Shaping a nanobody against a HupH domain

An acidic protein surface poses a chemical problem: its carboxylates give up water reluctantly, so a binder that covers them must offer hydrogen bonds or opposite charges while also fitting the nonpolar groups between them. The target here, the C-terminal domain-containing HupH hydrogenase expression protein from Pseudomonadota, presented such a surface.

Target sequence: MSLQDIHIRVADAHTVGSLDAILNEIASRLHDFVDTGATSLIDLKSLPFSAEEYEGLRATLGRGEVTARLDSIGDSEIYETRFPGVWWVTHYNVEGDIVADLIEIASVPAIVHSQPEDIYVGLARLRQTLTSVRGEPVEP

Starting nanobody: QVQLVESGGGLVQAEGSLRLSCLVSGDISSLNPMGWYRQAPGKQREFVARIGDLDSTSYADSVRGRFTISKDNSKKTLYLQMGSLQPEDTAVYYCRLNLREKYWGQGTQVTVSS

The predicted pose of the binder on its target:
């Protein structure tokens, strides 16, 4: 990809300003993350982006090496951008609509973490599995 | 501006196959989440299939196992391979692109005869 393929034409101050503003916001939040460990989310659906600005953001952030998919009710697609610590997170409903579209600043997006209550359920299931493997009755 | 143009519709006999294409034009570097929807006469538009940016796919129960969604980012084209077609699949088929807003093509007619 040549440098000519990555350019922002200065034809509309609103368009350039909006993309520039969100990139500066991402940089500021990433800086805060490096300094303090504070994570953050940017809700892209709430921002006044044109289609061109949205595509510009996707193209500029690009894709890094890490992706994740969650096979829950509706699918979720998560990828790290070219900028480590900057993640793109998309949640779908069962009818194929995007219901959440987020930039997350974090080492790992929050939704990828197993929640403590789920971990306890997992422990109980594992113990029950061990009981079944040994032929013992399942205890309450 | 982004435009979507469907093609590949037509008349086919039951148990036949068709492949629909949706060409995306405009200033986009890759396909974003896209899908196929259909509308039979007198019915509401219904979901058929979706493919996400990371190639996750989802299908309506009525087409699961018979239809396959795919994309080719280099050609900016979304596909729907339709197999084992039945008369109930008769509809106008639309592709959709999710950017900020939903962008729709104008549709392509699929008619399945018995």
């Amino acid at each position: 990809m040549s440098l000519q393929d990555i350019h922002i034409r200065v034809a509309d101050a609103h368009t350039v300003g909006s993309l520039d503003a969100i990139l500066n916001e991402i940089a500021s939040r990433l800086h805060d993350f490096v300094d303090t460990g504070a994570t953050s989310l940017i809700d892209l659906k709430s921002l006044p982006f044109s289609a061109e600005e949205y595509e510009g953001l996707r193209a500029t952030l690009g894709r890094g090496e890490v992706t994740a998919r969650l096979d829950s009710i509706g699918d979720s697609e998560i990828y790290e951008t070219r900028f480590p610590g900057v993640w793109w997170v998309t949640h779908y409903n069962v009818e194929g609509d995007i219901v959440a579209d987020l930039i997350e600043i974090a080492s790992v997006p929050a939704i990828v973490h197993s929640q403590p209550e789920d971990i306890y359920v997992g422990l109980a299931r594992l113990r029950q599995t061990l009981t079944s493997v040994r032929g013992e009755p399942v205890e309450p | 501006q982004v435009q979507l143009v469907e093609s590949g519709g037509g008349l086919v006999q039951a148990e036949g196959s068709l492949r629909l294409s949706c060409l995306v034009s405009g200033d986009i570097s890759s396909l974003n989440p896209m899908g196929w929807y259909r509308q039979a006469p007198g019915k509401q538009r219904e979901f058929v299939a979706r493919i996400g940016d990371l190639d996750s796919t989802s299908y309506a129960d009525s087409v699961r196992g018979r239809f396959t969604i795919s994309k080719d980012n280099s050609k900016k084209t979304l596909y729907l391979q339709m197999g084992s077609l039945q008369p109930e699949d008769t509809a106008v088929y639309y592709c959709r692109l999710n950017l900020r807003e939903k962008y729709w093509g104008q549709g392509t007619q699929v008619t399945v005869s018995s």

All structures and binding outcomes below were computed, not measured. Numbering is sequential along each chain rather than by an antibody scheme, and residues belong to the nanobody unless marked as the target's. Each candidate was built from the current lead, initially the starting nanobody, and compared with it.

Candidate 1 combined R100Y and Y103N in CDR3. R100 had hydrogen-bonded to the backbone of target L44, L47 and F49 and rested against target F49 and Y54, while Y103 grazed target A51. The predicted effect was strongly negative. No reliable binding pose emerged, and neither replacement could be blamed individually.

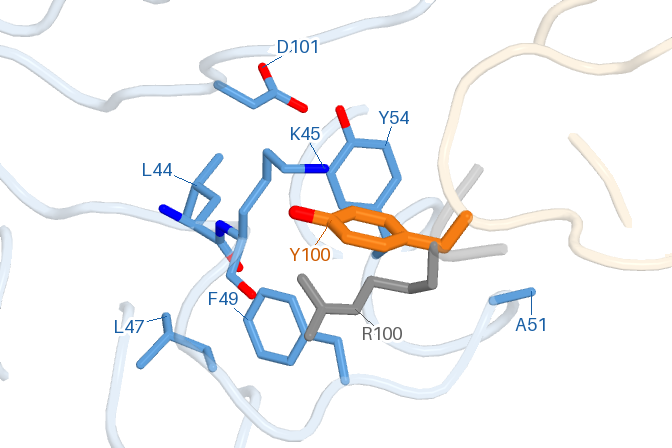
R100Y near target L44, L47, F49 and Y54, with the old side chain gray, the new one orange and target residues blue. Dashes in these pictures mark polar contacts in a single prediction; the description keeps to bonds found in a majority of the models.

Candidate 2 paired S30Y in CDR1 with G52N in CDR2. S30 had lightly touched target E55, and G52 target E77 and Y92. A large negative effect was predicted. The nanobody could not be placed confidently, which those faint contacts did not explain.

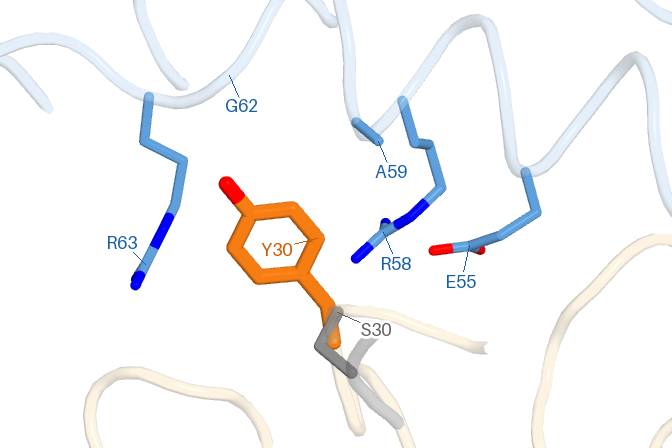
S30Y beside target E55, R58 and R63.

Candidate 3 introduced D53G and L54Q in CDR2. D53 had formed a salt bridge with target R58, L54 had lain against target T67, E77, I78 and Y79, and both made backbone hydrogen bonds to target E77. The predicted effect was sharply negative, leaving the pose uncertain. Losing a charge pair and nonpolar packing together may have loosened this loop's hold.

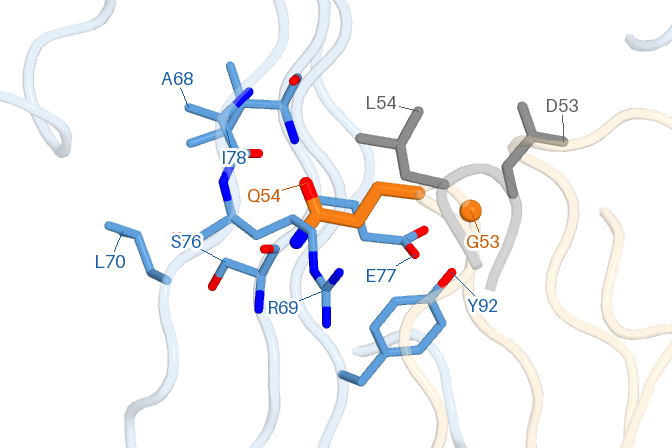
D53G and L54Q, laid onto the earlier design's pose, near target R69, E77 and I78.

Candidate 4 carried S56Q and S58T in CDR2. S56 had contacted target R69 and hydrogen-bonded to target E77 through both backbone and side chain; S58 brushed target D75. The prediction was strongly negative, with no dependable pose. Glutamine may have been too long to reproduce serine's bond.

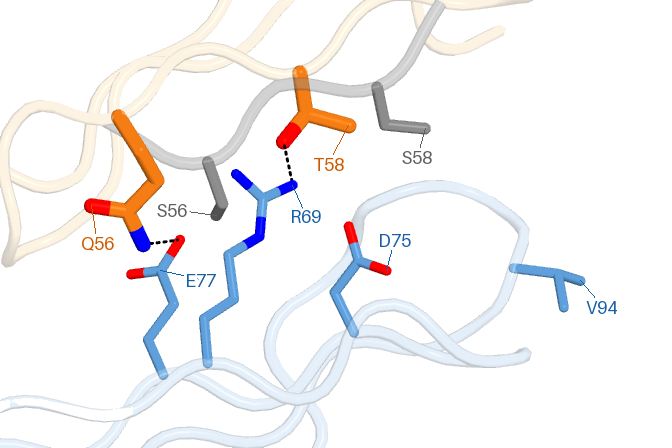
S56Q and S58T beside target R69, D75, E77 and V94.

Candidate 5 joined N32W in CDR1 to G52K. N32 had only skimmed target R58, and G52 target E77 and Y92. The predicted effect was large and negative. No convincing complex formed, perhaps because the indole or the added charge fitted poorly.

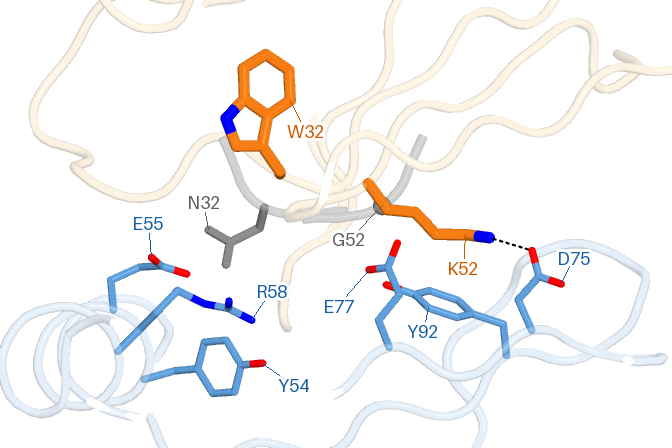
N32W and G52K near target Y54, R58, E77 and Y92.

Candidate 6 made the replacements I28E, in CDR1, and S56G. I28 had grazed target E55, while S56 bonded to target E77. Together they had a strongly negative predicted effect, and the pose was unresolved. Repulsion between glutamates and loss of the serine hydroxyl were both plausible causes.

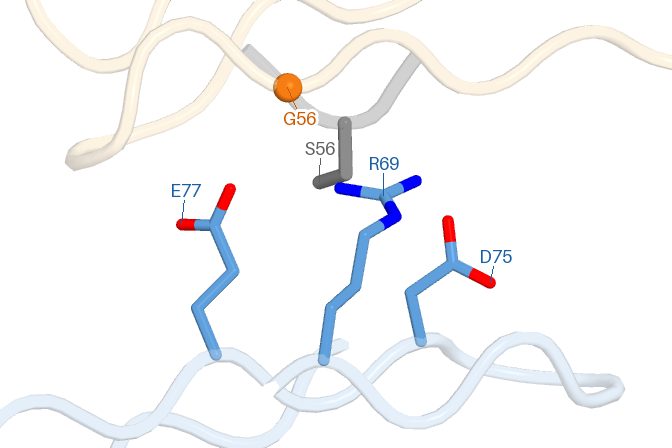
S56G beside target R69, D75 and E77.

Candidate 7 changed two neighbours, G52H and D53Y. G52 had sat just within reach of target E77 and Y92, and D53 had paired with target R58. The predicted effect was heavily negative. No trustworthy pose remained, possibly because the salt bridge was lost or two adjacent rings crowded the loop.

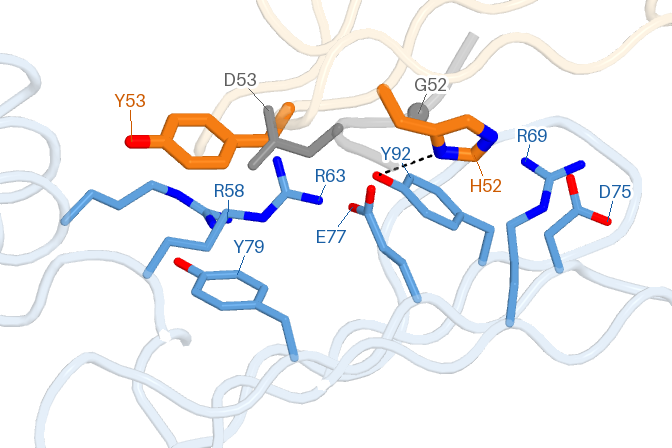
G52H and D53Y near target R58, R63, E77 and Y92.

Candidate 8 combined N32R and P33S in CDR1. N32 had skimmed target R58, and P33 had rested on target Y92 and I98. The predicted effect was positive, and this became the current lead. R32 formed a salt bridge with target D101 and hydrogen bonds to target Y54 and T90, while S33 still touched target Y92. These bonds probably helped offset R32's closeness to the like-charged target R58 and the loss of D53's salt bridge, though serine may also have contributed by freeing the backbone.

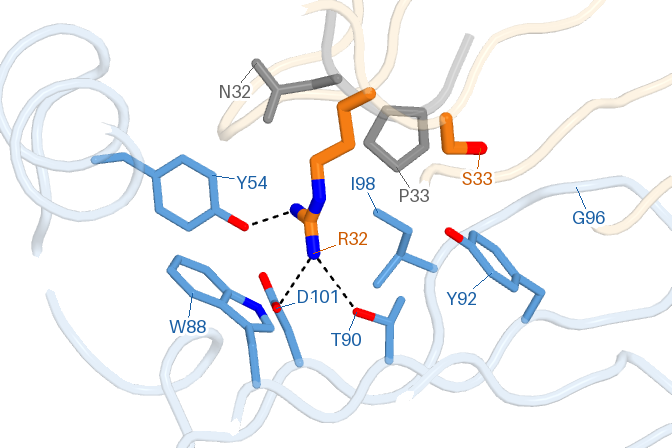
N32R and P33S among target Y54, T90, Y92 and D101.

Candidate 9 paired G52L with R100Y. G52 had scarcely reached target E77 and Y92; R100 had bonded to the backbone of target L44 and L47 and contacted target F49 and Y54. A positive effect was predicted, and both replacements entered the current lead. L52 lay against target D75, E77 and Y92, while Y100 met target K45, Y54 and I98 and hydrogen-bonded to target D101. Leucine may have filled a space that suited polar asparagine, lysine and histidine less well, but partners and background differed, as they did for R100Y in candidate 1.

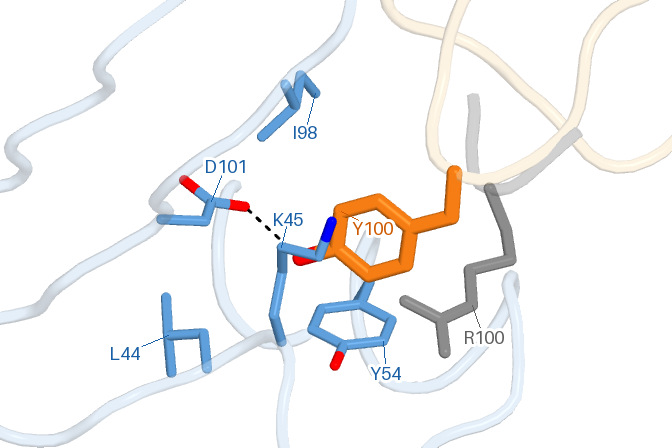
R100Y, with the old binder laid onto the new pose, near target K45, Y54, I98 and D101.

Candidate 10 introduced D53E and D55G in CDR2. In the current lead, D53 again paired with target R58, and D55 brushed target R69 and E77. The predicted effect was negative. E53 kept the salt bridge, but S56 lost its hydrogen bonds to target E77 and L54 left target Y79, suggesting that the loop had shifted.

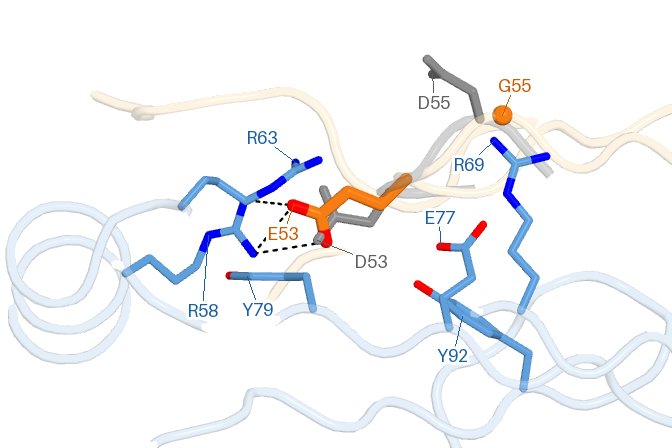
D53E and D55G near target R58, R69, E77 and Y79.

Candidate 11 coupled D55G with N98L in CDR3. D55 had made only glancing contacts, whereas N98 hydrogen-bonded to target D97 and the backbone of target G96. The prediction was strongly negative, with no settled pose. Leucine's side chain could not supply those bonds, a possible cause.

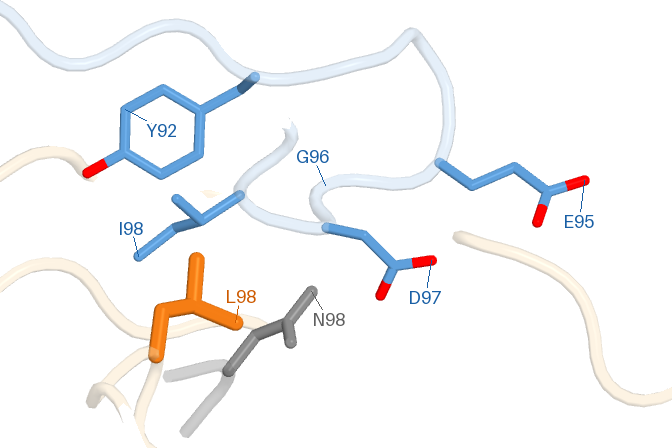
N98L beside target G96, D97 and I98.

Candidate 12 carried D27Y in CDR1 and R50Y in CDR2. D27 had grazed target A51 and E55; R50 had bonded to the backbone of target V94 and E95. The predicted effect was very negative, and placement became unreliable. Tyrosine probably could not match arginine's charge and multiple hydrogen-bond donors beside this acidic loop.

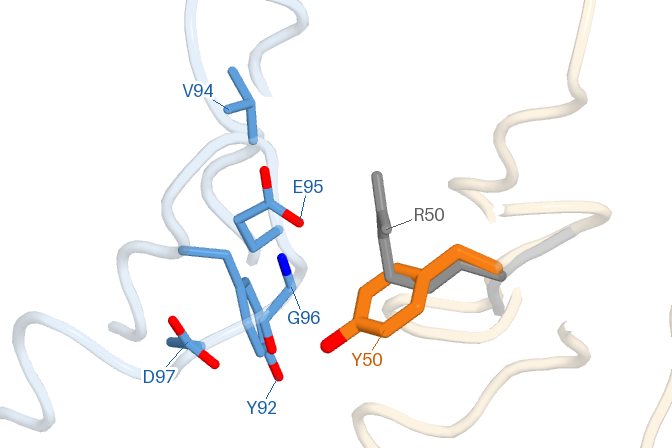
R50Y, laid onto the earlier design's pose, beside target V94, E95 and G96.

Candidate 13 combined D53E with L99R in CDR3. D53 had paired with target R58, and L99 had lightly touched target I98. The predicted effect was positive, making this the current lead. E53 preserved the salt bridge, and R99 settled against target E55. Since D53E had also appeared in the unfavourable candidate 10, arginine near an acidic helix residue was a plausible source of the gain, though it was not tested alone.

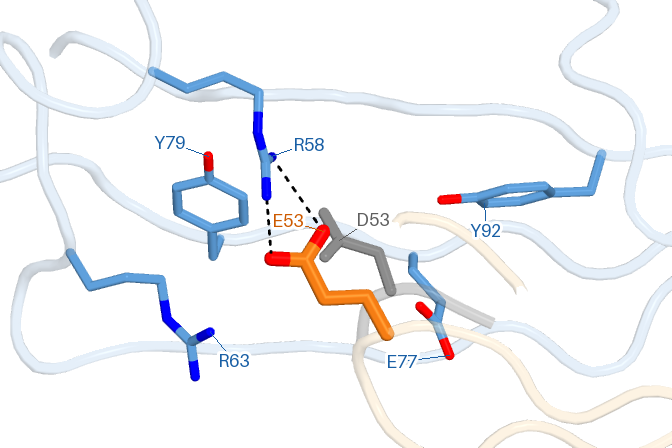
D53E near target R58, R63 and E77.

Candidate 14 applied D55G and N98L to this new background. D55 now made a backbone hydrogen bond to target E77, while N98 only skimmed target G96, D97 and I98. A large negative effect was again predicted, without a credible pose. Lost N98 hydrogen bonds could not explain it this time; leucine may simply have fitted badly beside the polar loop.

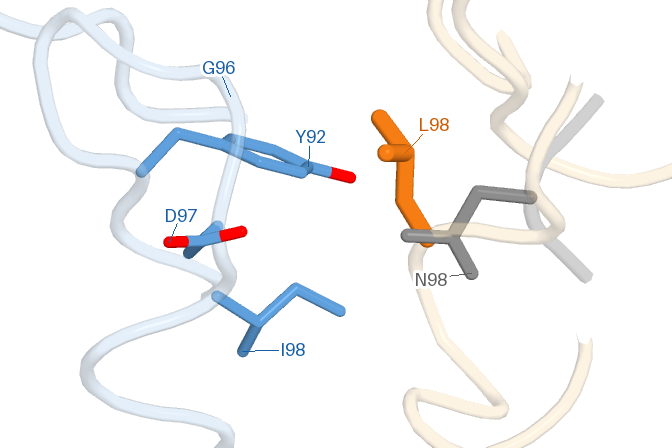
N98L near target Y92, G96, D97 and I98.

Candidate 15 paired R32I with Y100F. R32 had bonded to target Y54, T90, Y92 and D101. Y100 had lain along target F49, S50, A51 and Y54, hydrogen-bonding to the backbone of target F49. The predicted effect was strongly negative. I32 touched only target R58, while F100 kept the packing but lost the hydrogen bond. Dismantling the arginine's polar network was probably the greater cost.

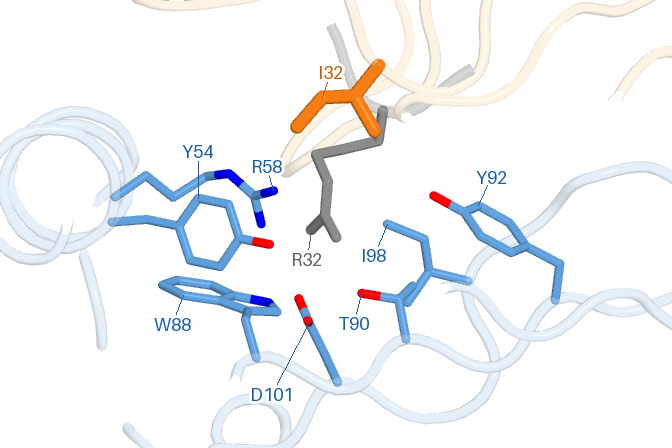
R32I among target Y54, R58, T90, Y92 and D101.

Candidate 16 joined S30T to D55G. S30 had hydrogen-bonded to target E55 and made a backbone bond to target R58, as D55 did to target E77. The predicted effect was about neutral, and the current lead stayed. Both backbone bonds survived, although the bond to target E55 disappeared. Glycine thus seemed tolerable at 55, pointing to N98L as the likelier problem in candidates 11 and 14.

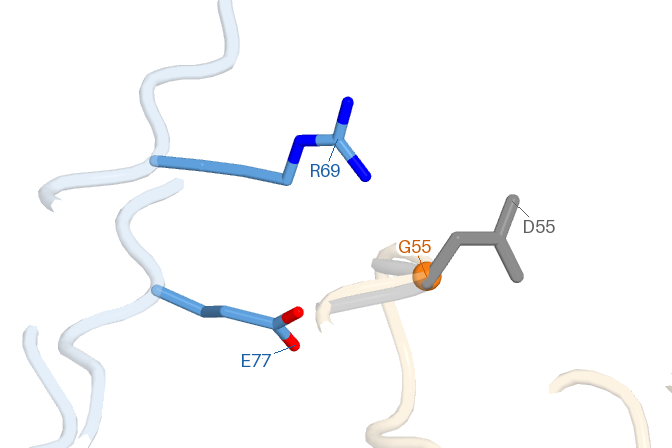
D55G beside target R69 and E77.

The best design overall was candidate 13, carrying N32R, P33S, G52L, D53E, L99R and R100Y. Its predicted binding was far better than the starting nanobody's, and its interface was modelled with confidence.

Final sequence: QVQLVESGGGLVQAEGSLRLSCLVSGDISSLRSMGWYRQAPGKQREFVARILELDSTSYADSVRGRFTISKDNSKKTLYLQMGSLQPEDTAVYYCRLNRYEKYWGQGTQVTVSS

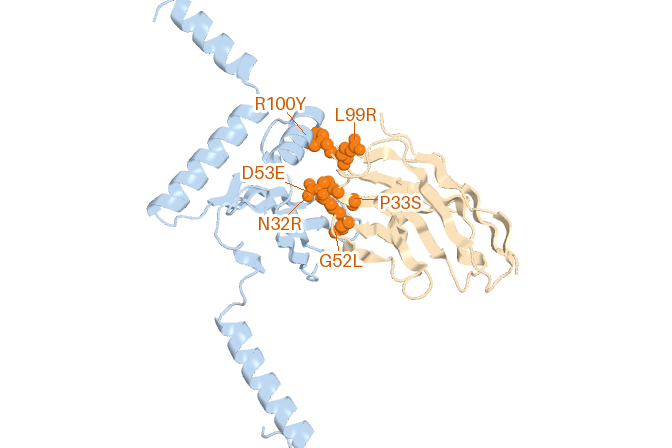
The final complex, with the target pale blue, the binder pale orange and side chains that differ from the start as orange spheres.

Because replacements always came in pairs, this target's preferences at single positions remained inferences. The predictions favoured arginine at 32, reaching target D101 and the hydroxyl-bearing Y54, T90 and Y92. Along the target strand around E77, they favoured leucines at 52 and 54 and a small hydrogen-bonding serine at 56, with an acid at 53 facing target R58. The target's acidic loop from V94 to D97 was met by basic R50, R96 and K102 and by the framework aromatics Y37 and F47. At the target helix, the favoured design placed arginine at 99 and tyrosine at 100.

The predictions disfavoured pairs that put an aliphatic residue at 98, a hydrophobic one at 32, a polar one at 52 or tyrosine at 50, or that removed the acid at 53 or the serine at 56. Overall, they favoured adding packing while keeping partners for the target's charges and exposed backbone.